The target is an MmcQ/YjbR family DNA-binding protein from Pandoraea.

Target sequence: MPSTISNSLLWIFEPLENDETFIPRKMFGADVAYVHGEQCLAVIDRDAPWDGLLVCTSREHHASLMGEMPVLRPHPVLGKWLYLPQSEAEFESVARHLTARVLAGDPRIGVEPKPRKPRKPRQPGK

Starting antibody Fv, with VH and VL each numbered sequentially: VH: QVQLQESGPGLVKPSETLSLTCTVSGGSDDLVAWSWVRQPPGKGLEWIGYIYEDGRARYNPSLKSRLTISVDMSKSQFSLTLSSATAADTAVYYCARIDQRGRARGIDYWGQGTLVTVSS VL: DIVMTQSPLSLPVTPGEPASISCRSSQSLLLGNGYNYLAWYLQKPGQSPQLLIYLASNRASGVPDRFSGSGSGTDFTLKISRVEAEDVGVYYCMQTLRSPFTFGQGTRLEIK

Backbone model:
Amino acid sequence: MPSTISNSLLWIFEPLENDETFIPRKMFGADVAYVHGEQCLAVIDRDAPWDGLLVCTSREHHASLMGEMPVLRPHPVLGKWLYLPQSEAEFESVARHLTARVLAGDPRIGVEPKPRKPRKPRQPGK
Amino acid sequence: QVQLQESGPGLVKPSETLSLTCTVSGGSDDLVAWSWVRQPPGKGLEWIGYIYEDGRARYNPSLKSRLTISVDMSKSQFSLTLSSATAADTAVYYCARIDQRGRARGIDYWGQGTLVTVSS
Amino acid sequence: DIVMTQSPLSLPVTPGEPASISCRSSQSLLLGNGYNYLAWYLQKPGQSPQLLIYLASNRASGVPDRFSGSGSGTDFTLKISRVEAEDVGVYYCMQTLRSPFTFGQGTRLEIK
């Protein structure tokens, strides 16, 4: 039965749910975590390279983050972000380490949210 | 440009439930929390709690056992109920918006406030 | 809970003179991202509070540049370089690092 419920990787966000700044968002088949006012992580449950965890960051932090967590690599499409494929043997342990870094306010993780759009009225039947 | 307006009864009998609604108008932002703050007459400010649009709420522990905050942004509203009211709950009640965008975290808009008196 | 302590609690000032208000927190408000989660509010007589300073040192939109905030960790200061009559009211610091959010006791600024 196809899942119409949720992203199978949302368990990664569970440690973030206790942080009072945590705001989850859905974005085109991804779930995104905002923590401390910044976009920090995304989880995607599709086909590679959209099957795993994205670390929202910038290229200046790649060497430091990959040195600490060698399984991370630039995402093949969103190259300024780092990617942890779900297929990695260390997936769960690295994902938990990343959420701990986010909760600590690690300055290497997080990008400024995009500018807001005006709130739209809800539309029936759409 | 965001405006917040409190509404609800200004007089509540002891042991009854204090209930207020805040109506939000103007531009909106989805990286915000909706909050209540109160101020007893002549005294300082006390944070009551906040709620996100998705229903996650945080309450001041001193009030948590009696407190419910709810939100329905399809109506541009959020609300406060405080059960088992006592005279200590007499205060001006403010609704407020907590901005969390871009590392800013603080109240950026306040309602005008409404006095609620708890008295026989 | 993080306790916020303001001093002085009463501040009479001659118009045109500077004013300084201290705020201390019982725990550091500095997060690993380098920001201090401390805001300053002014409540003018008969009005709601209004935001003056966020993240310890950033002026909110429309706030005159005679207001400035400084400090880090546990010690913070709000300064008014030249007090004007419209500055009368009660000043509150507030921490927003973690719930419950807490305010200082307030500093009443008055023209003497």

Every structure and binding outcome we discuss comes from computation rather than experiment.

We begin with VH Tyr52Phe/VL Ser99Ala. Benchmarked against the starting design, our initial reference, this variant ranks far lower for predicted binding. VH Tyr52, in CDR-H2, hydrogen-bonds to the backbone of target Glu20 and rests against Ile23, while VL Ser99, in CDR-L3, hydrogen-bonds to the same glutamate. Each mutation removes a hydroxyl, so lost bonds to Glu20 are a plausible cause. But the variant cannot be placed reliably on the target, and we cannot divide the blame.

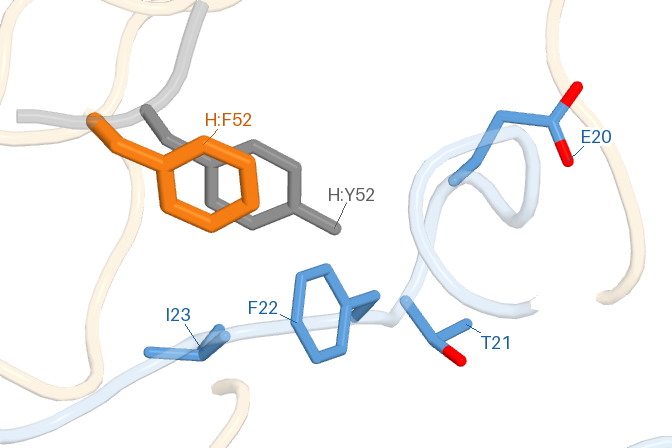
VH Tyr52Phe beside target Glu20 and Ile23, with the old side chain in gray, the new one in orange and target residues in blue. The close-ups each come from a single predicted structure, whose polar contacts are dashed; some don't hold up in repeat predictions, and the text doesn't count them.

With VH Asp30Thr/Gly102Val, the binder is expected to bind much less tightly. In the reference, Asp30 of CDR-H1 forms a salt bridge with target Arg25, and Gly102 of CDR-H3 bonds backbone to backbone with target Gly37. Threonine gives up the charge, and branched valine may restrict a backbone that glycine leaves free. Either could matter, but there is no dependable model of this complex to check.

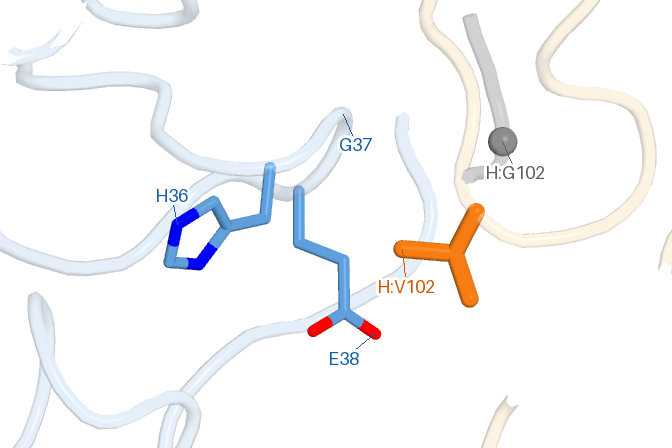
VH Gly102Val beside target His36, Gly37 and Glu38.

The VH Arg58Trp/Arg103His variant gains a great deal of predicted affinity. At VH 58, in CDR-H2, tryptophan gives up arginine's hydrogen bond to the backbone of target Asn18 but still lies against Glu20. At VH 103, in CDR-H3, histidine trades a salt bridge with target Glu38 for a hydrogen bond, keeps the packing there, and adds a main-chain bond to target His36. Rings may fit these spots better than long, flexible arginines, though neither mutation is tested alone. We carry both forward in the new reference.

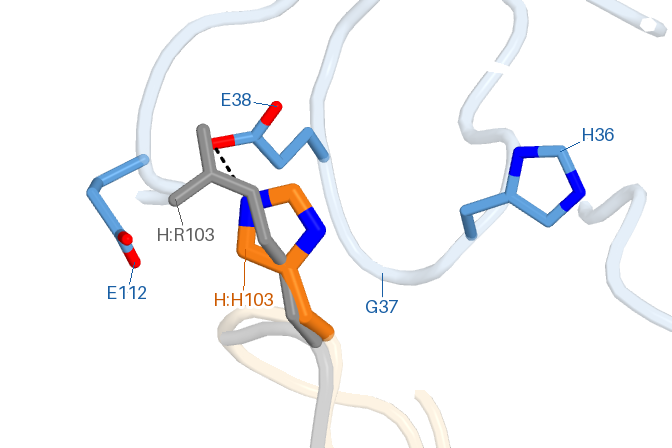
VH Arg103His among target His36, Gly37, Glu38 and Glu112.

Next, the binder is altered by VH Leu31Gln/VL Leu31Phe/VL Ser99Asp. Its modelled grip loosens sharply. VH Leu31, in CDR-H1, sits against a hydrophobic patch of target Ile23, Tyr34 and Pro113, which polar glutamine only skims. In CDR-L1, phenylalanine extends the contact of VL 31 from target His36 to Ala104 and Gly105. VL Asp99 loses serine's side-chain bond to target Glu20 and brings like charges together. The glutamine and aspartate are the chemical suspects, but this trial cannot separate the three.

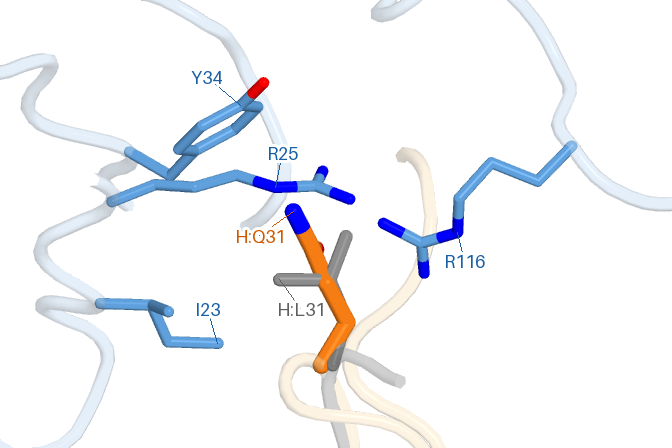
VH Leu31Gln near target Ile23, Arg25 and Tyr34, with the old binder laid onto the new pose.

Set against the reference, VH Gly27Ser/Tyr52Lys/Asp54Gly ranks far lower for computed binding. Lysine at VH 52 bonds to the target backbone at Asp19, Glu20 and Phe22, yet lacks tyrosine's packing against Ile23. VH 27 loses a backbone bond to target Arg119, VH 54 loses a faint contact with target Pro24, and nearby VH Arg56 lets go of Phe22. The new polar contacts apparently cannot pay for what is lost.

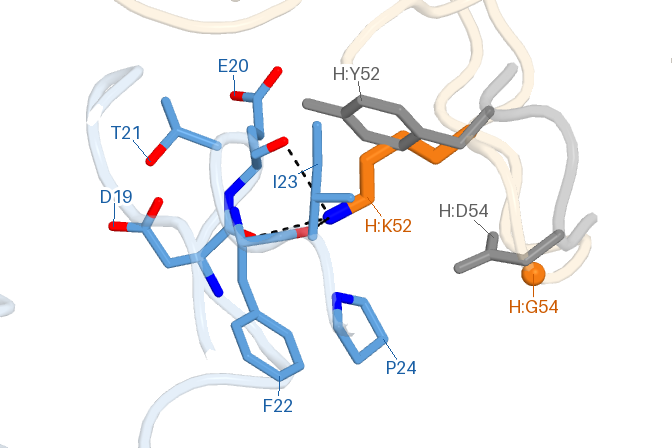
VH Tyr52Lys/Asp54Gly along the target stretch from Asp19 to Pro24.

With VH His103Leu/VL Leu31Phe/VL Ser99Asn, we expect the binder to bind less tightly. Leucine at VH 103 keeps none of histidine's hold on target His36 and Glu38, as we might anticipate for a nonpolar group facing a carboxylate. VL Asn99 retains the backbone bond to target Glu20 but not the side-chain one. VL Phe31 again spreads over target His36, Ala104 and Gly105, so any benefit it brings may be masked by the lost hydrogen bonds.

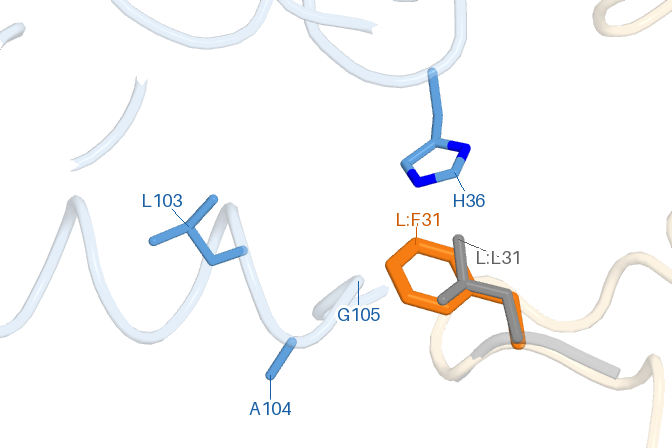
VL Leu31Phe beside target His36, Ala104 and Gly105.

The VH His103Gln/VL Ser99Arg variant suffers a large loss of predicted affinity. It replaces the histidine that bonds to target Glu38 and the serine that bonds to target Glu20. Arginine facing glutamate sounds attractive, but it may be too bulky for a place that serine fills. That remains a guess, because no trustworthy bound arrangement emerges.

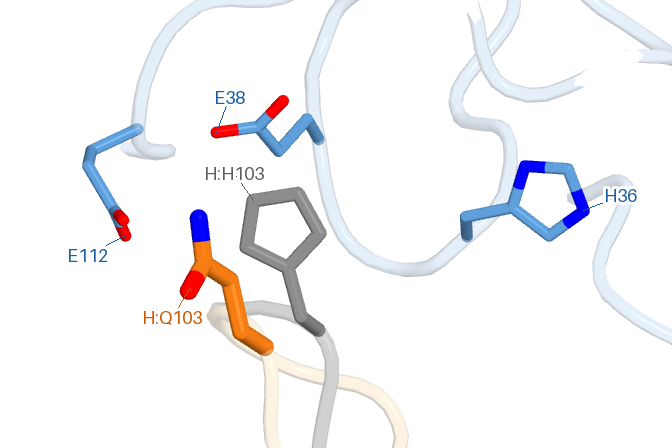
VH His103Gln near target His36, Glu38 and Glu112, with the variant laid onto the earlier design's pose.

Now we alter the binder by VL Ser99Asp alone. Its predicted hold on the target becomes much weaker. The backbone bond to target Glu20 survives, but the hydroxyl's bond is gone, and farther away VL Asn33 releases target Gly105. The likely trouble is that a hydrogen-bond donor has become a negative charge next to a glutamate. This mutation could by itself account for the poor showing of the earlier triple that contains it.

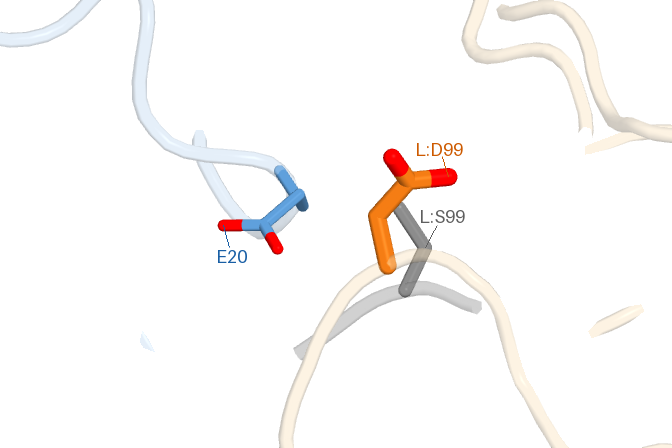
VL Ser99Asp facing target Glu20.

Compared with the reference, VL Leu31Phe on its own ranks higher for predicted binding. Leucine leans only on target His36, whereas the broader ring also covers Ala104 and Gly105, and VL Tyr37 now settles against His36 as well. Fuller packing is the probable reason. We have met this mutation in two losing combinations, where its companions evidently hide its value. It now joins the reference.

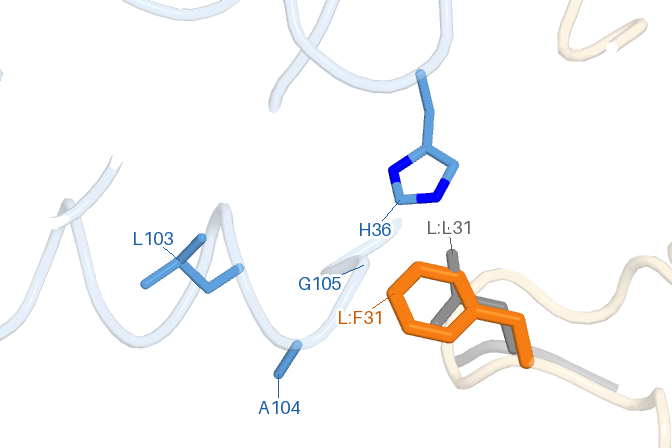
VL Leu31Phe with target His36, Leu103, Ala104 and Gly105.

With VH Arg97Ala/VL Phe31Leu/VL Phe101Ser, the binder is expected to bind less tightly. Removing VH Arg97 takes a positive charge away from target Arg116, which might seem helpful. But going back to leucine at VL 31 gives up target Ala104, while VL 101 only grazes target Glu20 either way. The binder also shifts on the target, and VH Leu31 leaves its hydrophobic patch. Lost packing may outweigh any relief of repulsion.

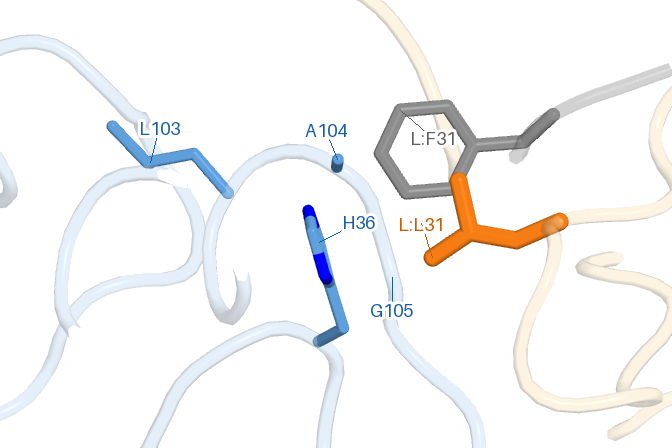
VL Phe31Leu beside target His36, Ala104 and Gly105.

The VH Gly102Asn variant roughly keeps its predicted affinity. Glycine in the current reference only brushes target Gly37; asparagine makes a backbone bond there and rests against target Glu112. Meanwhile, VH Asp30 loses its salt bridge with target Arg25. The gains and the loss may cancel, and the reference stays as it is.

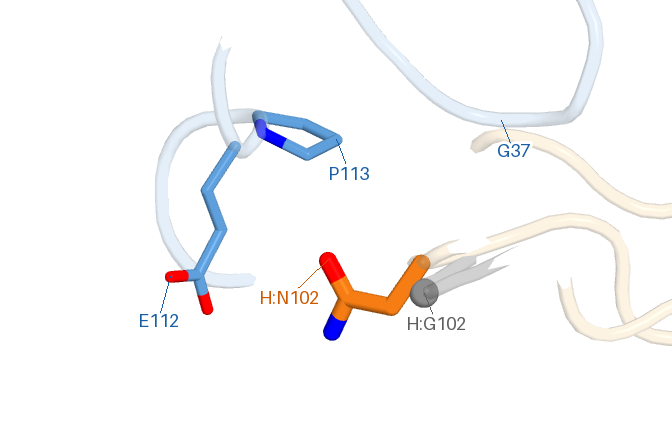
VH Gly102Asn near target Gly37, Glu112 and Pro113.

The binder is then altered by VH Ser28His/Arg101Asn. Its computed grip loosens. Arg101, in CDR-H3, bonds to the backbone of target Pro113 and Lys114 and lies along Pro113 and Arg116; the shorter asparagine makes no lasting contact. In CDR-H1, Ser28 touches target Arg116 and bonds to the backbone of Lys117, while histidine merely grazes Arg119. Both mutations cost contacts with the target's C-terminal stretch, so either may contribute.

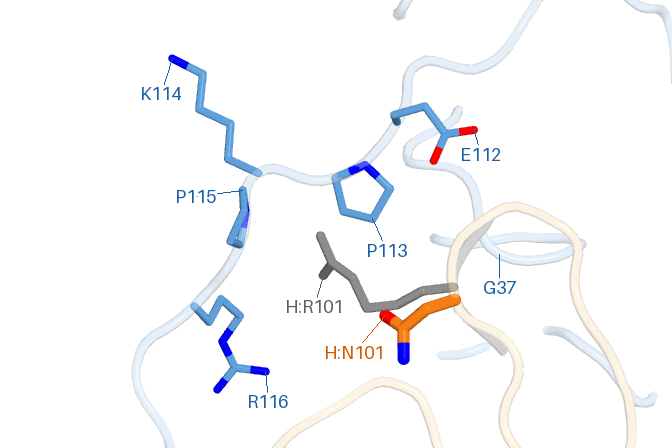
VH Arg101Asn beside the target stretch from Glu112 to Arg116.

Benchmarked against the reference, VH Leu31Tyr ranks lower for modelled binding. Tyrosine gains a hydrogen bond to target Tyr34 and packs against it and Arg116, but abandons leucine's contacts with Ile23 and Pro113. VL Tyr37 also slips off target His36. Together with the earlier glutamine, this suggests that the patch prefers a compact, nonpolar side chain, even over one that adds a hydrogen bond.

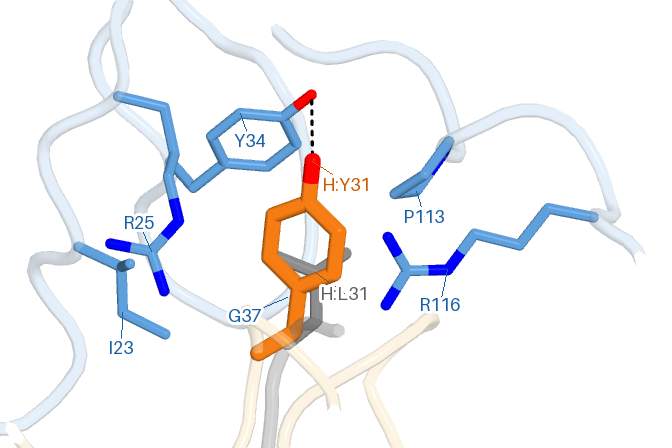
VH Leu31Tyr among target Ile23, Tyr34, Pro113 and Arg116.

With VH Asp99Asn/VL Phe31Tyr/VL Gly32Gln, the binder is predicted to bind about as tightly as before. Neutralizing VH Asp99 removes a salt bridge with target Arg116, and tyrosine at VL 31 keeps only the contact with target His36. In return, VL Gln32 bonds to the backbone of target Ala104, and VH Glu53 pairs with target Arg25. It looks like an even trade, and none of these mutations is retained.

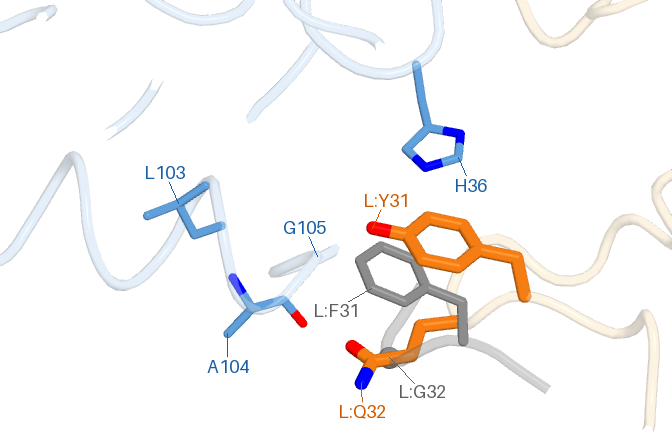
VL Phe31Tyr/Gly32Gln beside target His36, Ala104 and Gly105.

The VH Arg101Glu variant loses predicted affinity. Because VH Arg101 sits near target Arg116, reversing its charge could in principle create a salt bridge. None appears. Glutamate only skims target Gly37, and it cannot donate the hydrogen bonds that arginine makes to the backbone of target Pro113 and Lys114. In this reference, arginine's contacts seem worth more than avoiding the like charge.

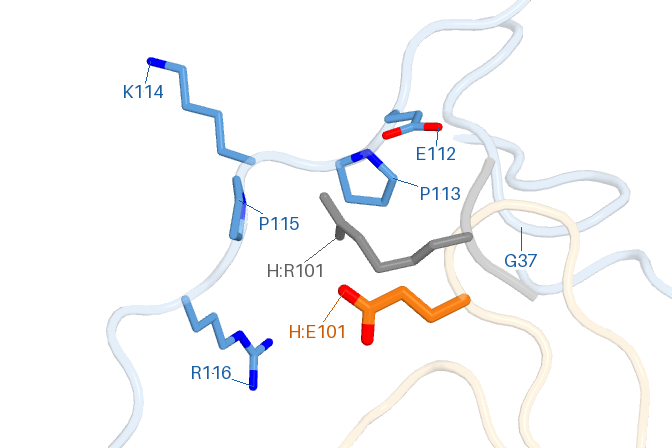
VH Arg101Glu near target Gly37, Pro113, Lys114 and Arg116.

We next alter the binder by VH Gly102Asn/Ala104Lys/Gly106Ala, all in CDR-H3. Its predicted grip tightens. Asn102 again engages target Gly37 and Glu112, while VH 104 and 106 make no stable target contact before or after. Elsewhere, VH Gln100 meets target Ile23, and target His36 gains packing from VH His103 and a hydrogen bond from VL Tyr37. Since Gly102Asn alone is neutral, one or both companions seem to be needed, perhaps to shape the loop, although their own contacts offer no explanation. All three enter the reference.

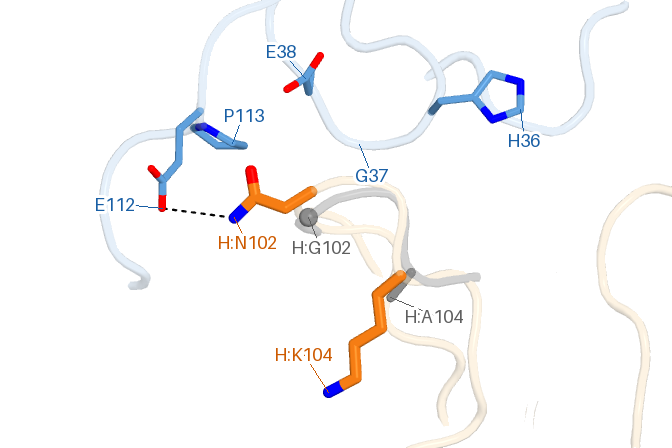
VH Gly102Asn/Ala104Lys with target His36, Gly37, Glu38 and Glu112.

Set against this reference, VH Arg101Val ranks about equally for predicted binding. Valine gives up the backbone bonds to target Pro113 and Lys114 and only lightly touches Gly37 and Pro113. New backbone bonds, from VH Gly27 to target Arg119 and from VH Ser74 to target Arg122, may compensate. So arginine is not indispensable here, though we cannot tell whether valine itself or the altered loop explains the contrast with the earlier replacements. The reference keeps Arg101.

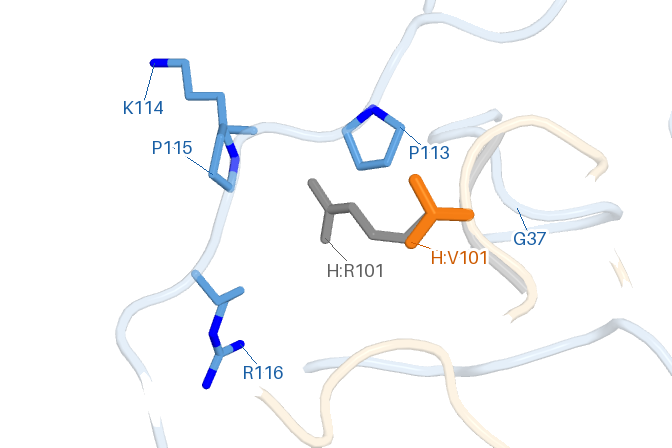
VH Arg101Val near target Gly37, Pro113, Lys114 and Arg116.

The best design overall therefore carries VH Arg58Trp/Gly102Asn/Arg103His/Ala104Lys/Gly106Ala and VL Leu31Phe. It ranks far above the start for predicted binding, and its interface is modelled with confidence.

Its sequence is: VH: QVQLQESGPGLVKPSETLSLTCTVSGGSDDLVAWSWVRQPPGKGLEWIGYIYEDGRAWYNPSLKSRLTISVDMSKSQFSLTLSSATAADTAVYYCARIDQRNHKRAIDYWGQGTLVTVSS VL: DIVMTQSPLSLPVTPGEPASISCRSSQSLLFGNGYNYLAWYLQKPGQSPQLLIYLASNRASGVPDRFSGSGSGTDFTLKISRVEAEDVGVYYCMQTLRSPFTFGQGTRLEIK

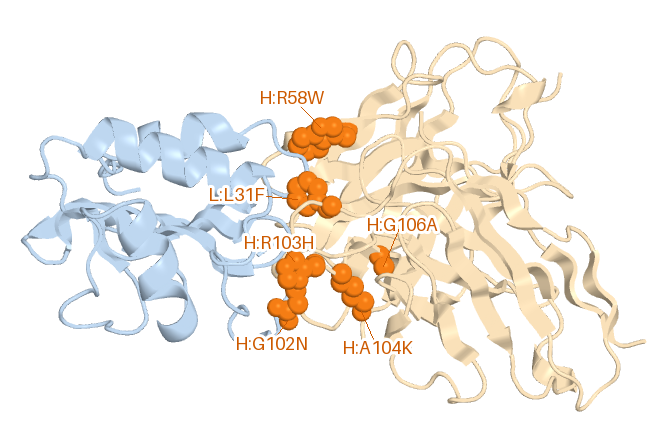
The whole final complex, with the target in pale blue, the binder in pale orange and side chains that differ from the start as orange spheres.

What, then, does this target want? Around target Glu20, the predictions favor hydrogen-bond donors and aromatic packing: the small hydroxyl of VL Ser99, along with VH Tyr50, Tyr52 and Trp58, and a salt bridge from VH Arg105. Next door, VH Arg56 holds target Phe22. The target's Ile23, Tyr34 and Pro113 patch favors leucine at VH 31, whereas its His36, Ala104 and Gly105 surface favors phenylalanine at VL 31, the only mutation to improve predicted binding by itself. Along target His36 to Glu38, the favored loop offers backbone bonds and polar side chains through VH Asn102 and His103, each adopted as part of a combination.

The predictions argue most clearly against aspartate at VL 99, and every combination that replaces that serine also fares worse. They disfavor tyrosine at VH 31 and glutamate at VH 101, although valine is tolerated at the latter in the final loop. On the weaker evidence of combined mutations, they also discourage giving up VH Tyr52 or His103, or putting glutamine against the hydrophobic patch.